# Shaping an antibody Fv against an AsnC/Lrp ligand-binding domain

The target was the ligand-binding domain-containing protein of an AsnC/Lrp transcription regulator: MVVKAYVLVQAQLGMARSVAKAVTKIKGVKMVHAVTGVYDVIAYLELSDMTSLSELVIKKIQSAKGVERTHTAIVV

The starting binder was this antibody Fv: VH: EVQLQQSGPELVKPGASVKMSCKASGYTFTDDTMHWVKQKPGQGLEWIGYIYIITGYTKYNEKFKGKATLTSDKSSSTAYMELSSLTSEDSAVYYCARLGVMRYWGQGTLVTVSA VL: DIVMTQSPATLSVTPGDRVSLSCRASQSVDDELHWYRQKSHESPRLLIKYADTLMSGIPSRFSGSGSGSDFTLSINSVEPEDVGVYYCQNTKDDPYTFGSGTKLEIK

Computed backbone of the complex, before any changes:
């Protein structure tokens, strides 16, 4: 069963593009864009289960250089 | 302003269990992990584990597996820790902390285990 | 488990002194090393994340350096409000261990 989610990222000033590049390399990340507005990067993920989603967000996205906050919206 | 409000102090007997809570106020982001940290009187900090509130995913320090159980209620941004089979070694202040790499800390919950 | 070794255990200084606190990891933690200060009867406070990133609201006299396994917290001119116990923490690998702490005192 595929778990689909959007991760909205706030980055340190000037780091949106480098964060987007780092996040693009993560397995399970299908699309990543640096964006304007309240958030700086939006990533779309497809993963096999909630455990994989949790580990990817915590260990790969939130720990990336320049990431300040994330907000994860899980597709229902 | 983000604040973490922990439940009040507990005086408990050896062998009992205790469940404490940590509630965020001024905080609507559930995408962070809630960490728990033990500090015995006059001693250093010991990482217990974390829970990722939105999914309930947990990681534990192996030392605390079987001792501590972390749960959460994502609708209220509240995390819980239950300590089982209490001994005098469990007497400590227990902190919750969150946001990135533990930027915000609760005020601590004092647990005293006394016969 | 990654062991975090802090030295010295206690550091007694005069206001205005420049000080350096050491934290050494038993294996590489890359830059996933964070510094906290705990004042008496208070919760710990995050000072520096990812080895060198100073948290908002922390005075600029604090700085962090290092990578891999050797890390330093520096205070370039100690003030009386800086007394407390300083902890380093790894978040590279589980468990997210803390060092034993360095107590900073004013003479």

The site combined a helical stretch of the target, from Met50 to Ser63, with the following loop and a strand from Glu68 to Ile74. The helix offered hydrophobic Ile58 among polar and charged neighbors, while the strand presented Thr70, His71 and Thr72.

Binder residues carry HC for heavy chain or LC for light chain, with sequential numbering along each chain. Each candidate was built on and compared with the reference, the best design up to that point. All structures and outcomes here were predicted by computer, and none was measured in a lab.

## HC CDR2 between helix and strand

HC Ile54Gly/LC Asp31Leu was far inferior to the starting design by the score. HC Ile54 had only grazed target Thr72, and LC Asp31 had no consistent contact. The candidate could not be placed reliably on the target. Glycine removes the side chain and loosens the backbone, which may have unsettled CDR2, but the leucine could also have contributed.

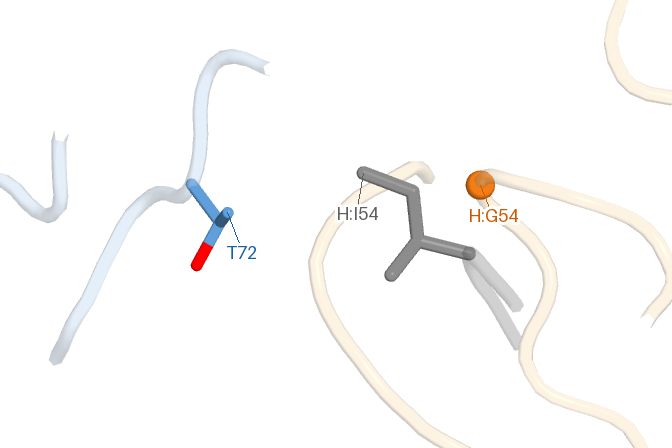
HC Ile54Gly beside target Thr72, with the old side chain in gray, the new one in orange and the target in blue. These views use one predicted model apiece and draw its polar contacts as dashes; only those that persist from model to model count as bonds in the text.

With HC Tyr52Ser/Tyr57Arg, the candidate was far inferior by the score. HC Tyr52 had rested on target Ser54, Val57 and Ile58 and hydrogen-bonded to Thr72. HC Tyr57 had covered target Thr51, Ser54 and Glu55, with a hydrogen bond to Glu55. No trustworthy complex emerged, plausibly because neither a short serine nor a flexible arginine could replace a broad ring against the helix.

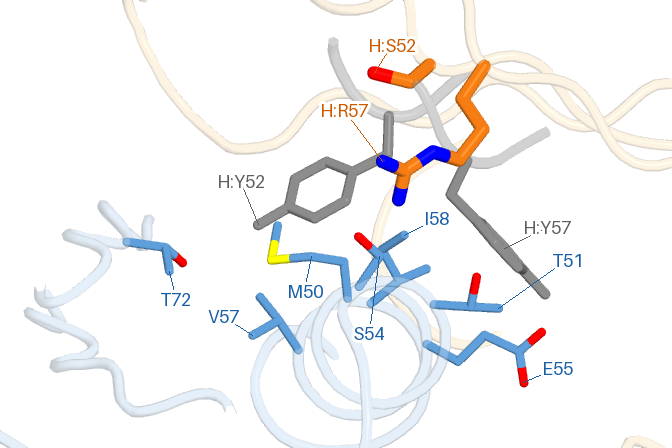
HC Tyr52Ser/Tyr57Arg with target Met50, Thr51, Ser54, Glu55, Val57, Ile58 and Thr72.

The single change HC Tyr52Gln was also far inferior by the score, and its placement was uncertain. Glutamine can form hydrogen bonds, but it lacks the flat surface that tyrosine had laid against target Val57 and Ile58. Since nothing else changed, the loss belonged to this position, and it suggested that polarity alone was not enough there.

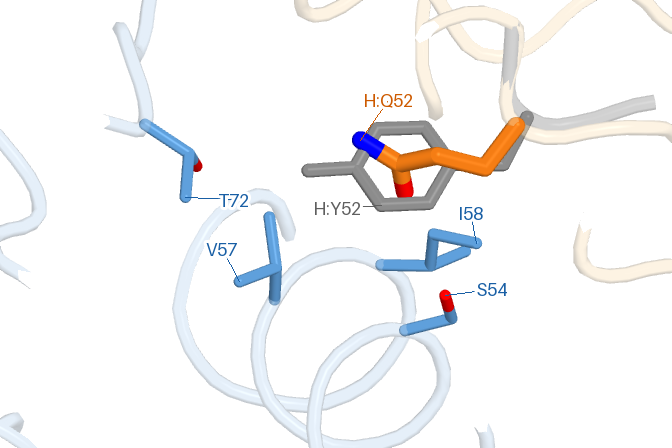
HC Tyr52Gln with target Ser54, Val57, Ile58 and Thr72.

## HC CDR3 at the start of the strand

HC Val101Met/Met102Arg proved superior by the score and became the reference. Neither original residue had kept steady contact with the target. HC Met101 now lay against target Val67 and Glu68, while HC Arg102 still had no regular partner. Methionine's longer, flexible side chain probably reached surface that valine could not, although the two changes were never separated.

HC Asp31 also rearranged its contacts, giving up hydrogen bonds to target Thr70 and Thr72 and gaining one to His71.

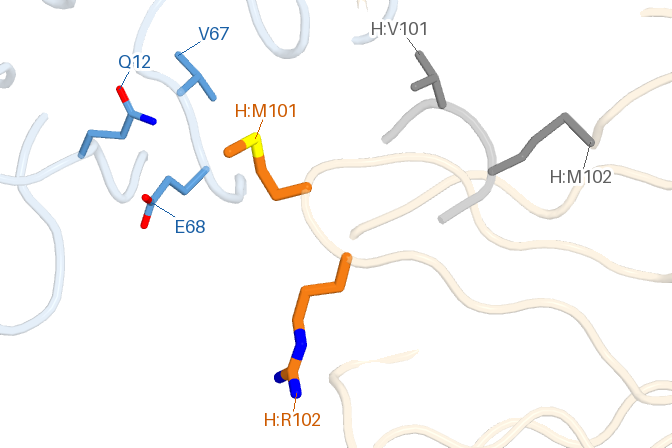
HC Val101Met/Met102Arg near target Gln12, Val67 and Glu68, with the old binder laid onto the new pose.

## HC CDR1 and CDR2 across the site

By the score, HC Thr55Asn/Tyr57Ser was far inferior to the new reference. HC Thr55 had touched target Met50 and hydrogen-bonded to Ser54, next to where HC Tyr57 met the helix. The model found no dependable arrangement for this candidate. Both replacements were polar, so the missing methyl group and ring were a likely cost.

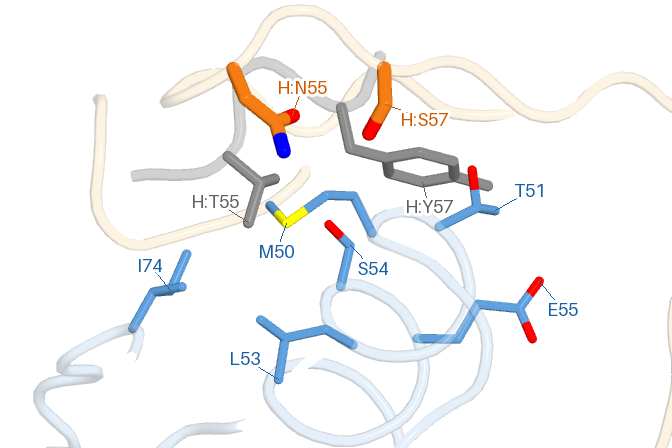
HC Thr55Asn/Tyr57Ser with target Met50, Thr51, Leu53, Ser54, Glu55 and Ile74.

The pair HC Asp31Asn/LC Thr91Glu came out far inferior by the score. HC Asp31 had sat against target Thr70 and His71, hydrogen-bonding to His71 and, through a backbone bond, to Gln62. LC Thr91 had no lasting contact, and the candidate had no reliable pose. Asparagine keeps aspartate's size but loses its charge and turns one acceptor into a donor, which might have disturbed the His71 bond. The added LC charge was another possible cause.

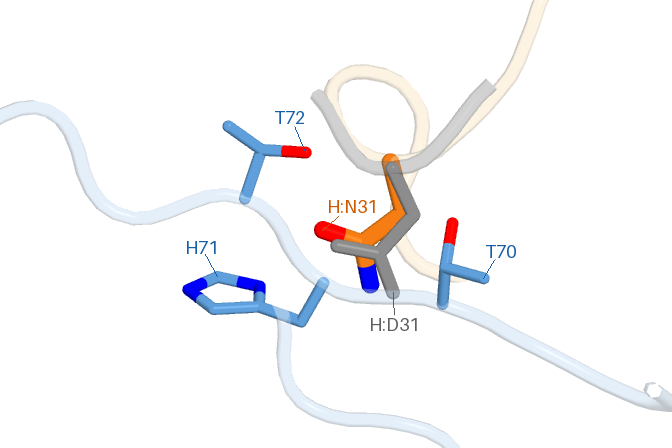
HC Asp31Asn with target Thr70, His71 and Thr72.

HC Thr55Lys/Tyr57Arg gave a candidate far inferior by the score, again without a credible docking. Two long, positive side chains replaced the compact threonine at target Met50 and Ser54 and the ring at Thr51 and Glu55. Although Glu55 offered an opposite charge, this patch seemed to depend more on shape.

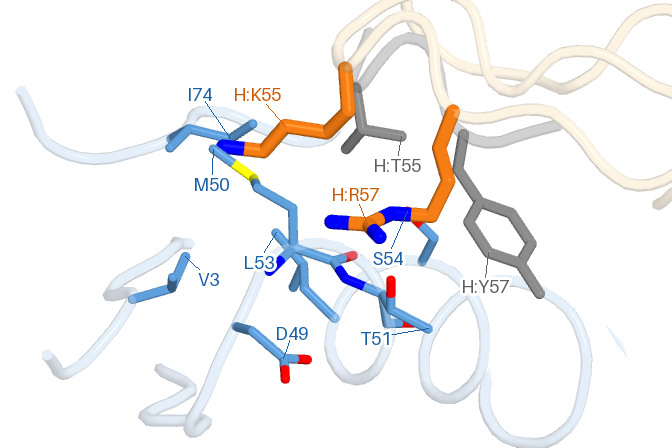
HC Thr55Lys/Tyr57Arg laid onto the earlier design's pose, near target Met50, Thr51, Leu53, Ser54 and Ile74.

For HC Ile54Ala/Tyr57Gln, the result was far inferior by the score. HC Ile54 had brushed target Thr72 and Ile74, whereas alanine brushed only Ile74. HC Gln57 still met target Thr51 and Ser54 but lost both the packing and the hydrogen bond at Glu55. New hydrogen bonds to target Lys59, from LC Tyr96 and the backbone of LC Lys92, apparently could not make up for the thinner CDR2 contact.

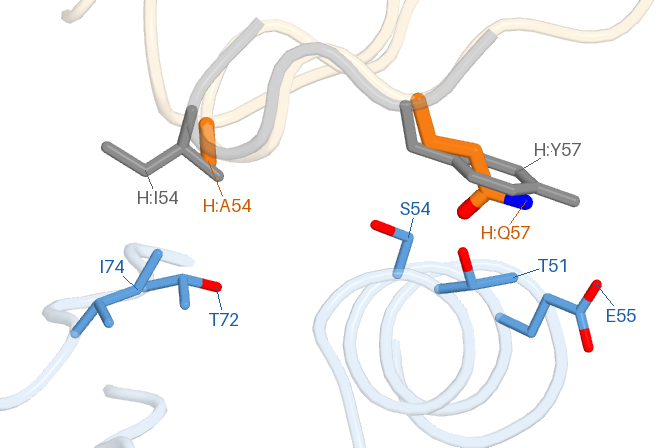
HC Ile54Ala/Tyr57Gln with target Thr51, Ser54, Glu55, Thr72 and Ile74.

Combining HC Asp31Asn/Tyr57Arg left the candidate far inferior by the score. It altered both the contact with target His71 on the strand and the contact with Glu55 on the helix, and no convincing pose remained. Each change had already appeared in an inferior pair, so their shares could not be told apart.

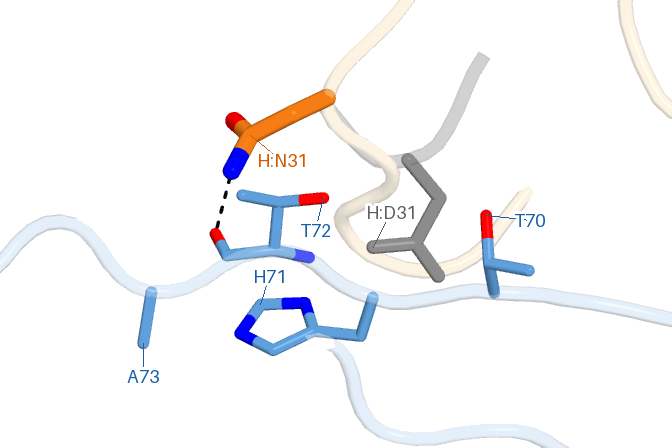
HC Asp31Asn with target Thr70, His71, Thr72 and Ala73.

On its own, HC Tyr50His was inferior by the score. Histidine lay against target Ile58 as tyrosine had. Around it, HC Thr33 lost its contact with Ile58 and HC Tyr57 gained one. The smaller, more polar ring was probably a poorer cover for this hydrophobic side chain.

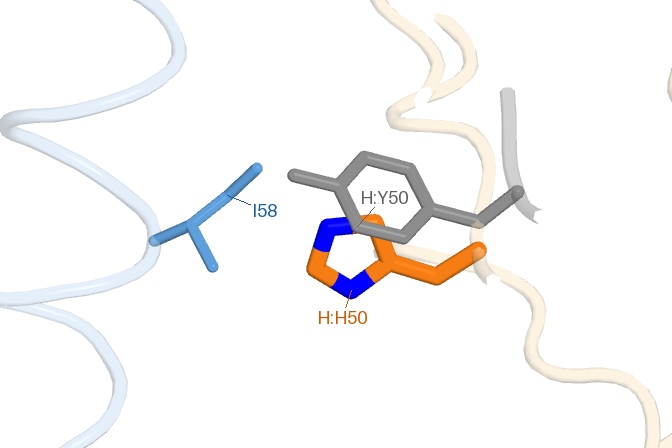
HC Tyr50His against target Ile58.

HC Asp31Asn/Tyr52His was far inferior by the score, with no well-defined complex. The original residues had linked the binder to target His71 and to the helix around Ile58. Histidine kept an aromatic ring at HC position 52 but offered less reach and less hydrophobic surface. Because asparagine came with it, its own effect remained uncertain.

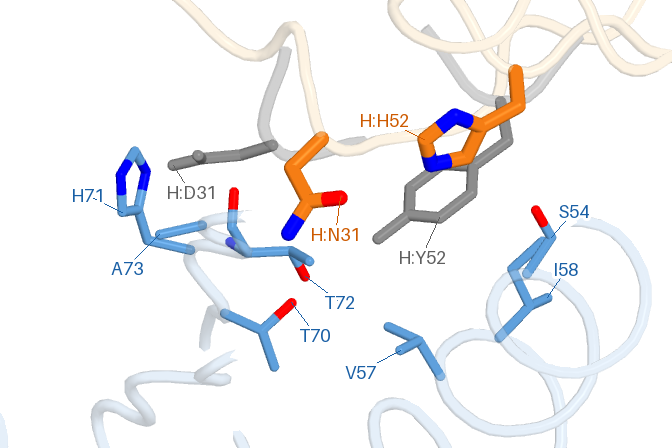
HC Asp31Asn/Tyr52His laid onto the earlier design's pose, near target Ser54, Val57, Ile58, Thr70, His71 and Thr72.

## The CDR1 loops and HC CDR2 at the rim

LC Asp31Glu/Glu32His was superior by the score, and both changes were carried into the reference. Neither position had touched the target consistently. LC Glu31 still did not, but LC His32 settled against target Ser63 at the end of the helix. A polar ring could suit that small polar residue, so the added contact was a plausible source of the gain, though histidine was never tried alone.

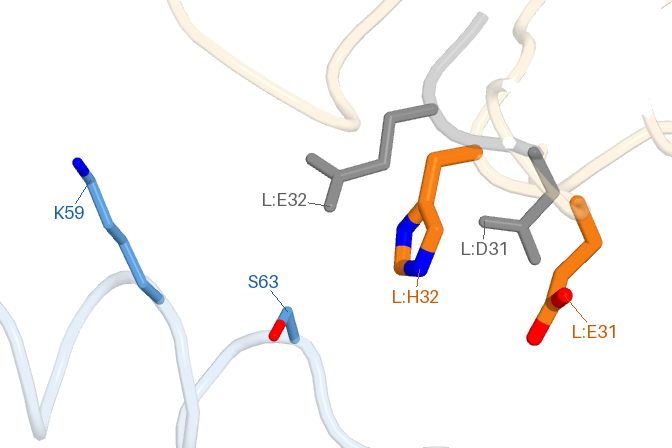
LC Asp31Glu/Glu32His near target Lys59 and Ser63.

The conservative change HC Thr28Ser was inferior by the score. Neither threonine nor serine made steady contact with the target, so the contacts did not explain the result.

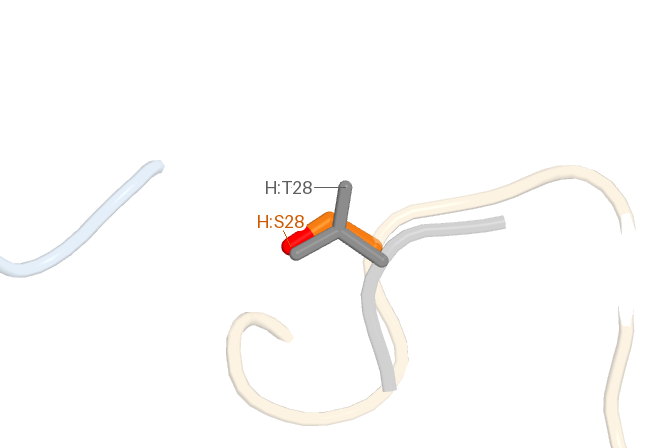
HC Thr28Ser, with no target residue close enough to be drawn.

HC Asp31Phe/Lys59Ser turned out far inferior by the score. HC Phe31 leaned on target His71 but lost aspartate's hydrogen bonds to His71 and Gln62 and its contact with Thr70. HC Lys59 had been close to the like charge of target Lys59, and serine had no steady contact. Any relief of that repulsion was seemingly outweighed by putting a bulky, nonpolar ring in a polar spot.

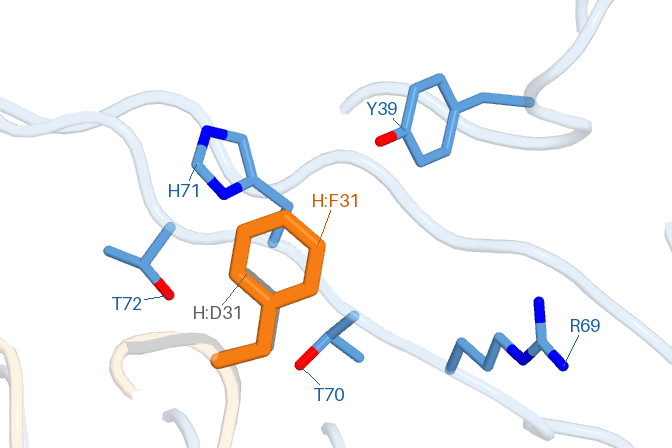
HC Asp31Phe with target Tyr39, Arg69, Thr70, His71 and Thr72.

With HC Ile54Leu, the candidate was superior by the score and became the reference. Where isoleucine had only skimmed target Thr72 and Ile74, leucine packed against both. The two residues are the same size, but leucine branches farther from the backbone, which probably let it meet the strand more fully. HC Tyr52 lost its hydrogen bond to target Thr72, suggesting that its ring mattered more than that bond.

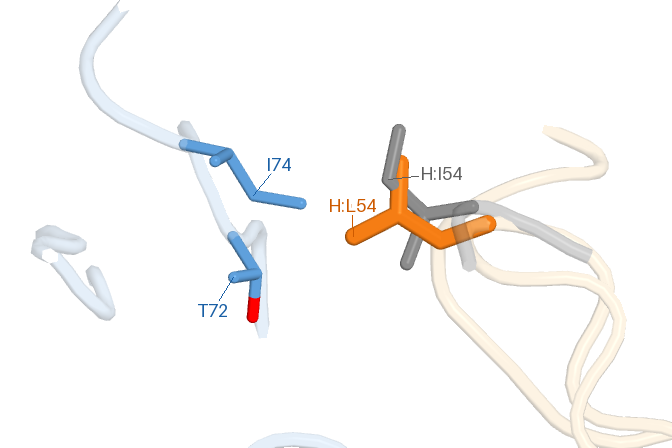
HC Ile54Leu against target Thr72 and Ile74.

## The assembled interface

The best design carried HC Ile54Leu/Val101Met/Met102Arg and LC Asp31Glu/Glu32His. It was far superior to the start by the score, and its interface was predicted with confidence.

Its sequence was: VH: EVQLQQSGPELVKPGASVKMSCKASGYTFTDDTMHWVKQKPGQGLEWIGYIYILTGYTKYNEKFKGKATLTSDKSSSTAYMELSSLTSEDSAVYYCARLGMRRYWGQGTLVTVSA VL: DIVMTQSPATLSVTPGDRVSLSCRASQSVDEHLHWYRQKSHESPRLLIKYADTLMSGIPSRFSGSGSGSDFTLSINSVEPEDVGVYYCQNTKDDPYTFGSGTKLEIK

In this model, HC Met101 lay across target Gln62, Glu68, Arg69 and Thr70. HC Arg102 hydrogen-bonded to the backbone of target Glu68, though it sat near the like charge of Arg69. LC Lys49 and LC Asp94 formed salt bridges with target Glu68 and Lys59, respectively, and LC Tyr50 hydrogen-bonded to the backbone of target Ser63.

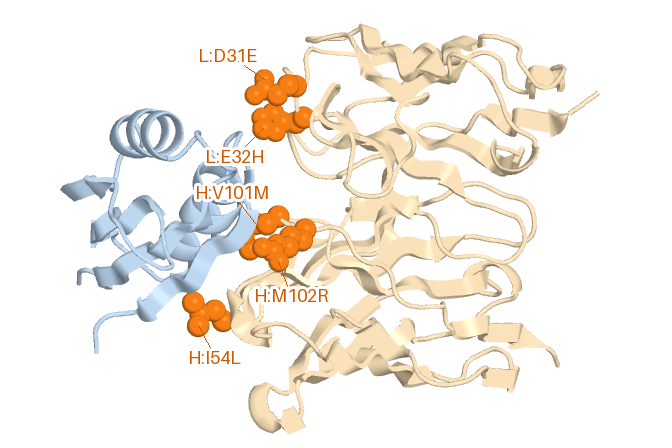
The final complex, with the target in pale blue, the binder in pale orange and the side chains that differ from the start as orange spheres.

## What this target wants from a binder

The predictions favored broad aromatic cover on the target helix, with tyrosines at HC positions 50 and 52 against Ile58. They also favored keeping HC Thr55 at target Met50 and Ser54, and HC Tyr57 at Thr51 and Glu55, although those two were only changed in pairs.

Along the strand, the models preferred leucine at HC position 54 for target Thr72 and Ile74, and a small acidic residue at HC position 31 for His71. Added reach from HC Met101 near target Glu68 and LC His32 at Ser63 accompanied gains, each with a partner change.

The predictions argued against replacing the HC CDR2 tyrosines with smaller or more polar residues, placing long positive side chains at HC positions 55 and 57, shrinking HC position 54, or giving up the charge of HC Asp31. Overall, they favored preserving the core on the helix and adding packing where side chains had fallen just short of the target.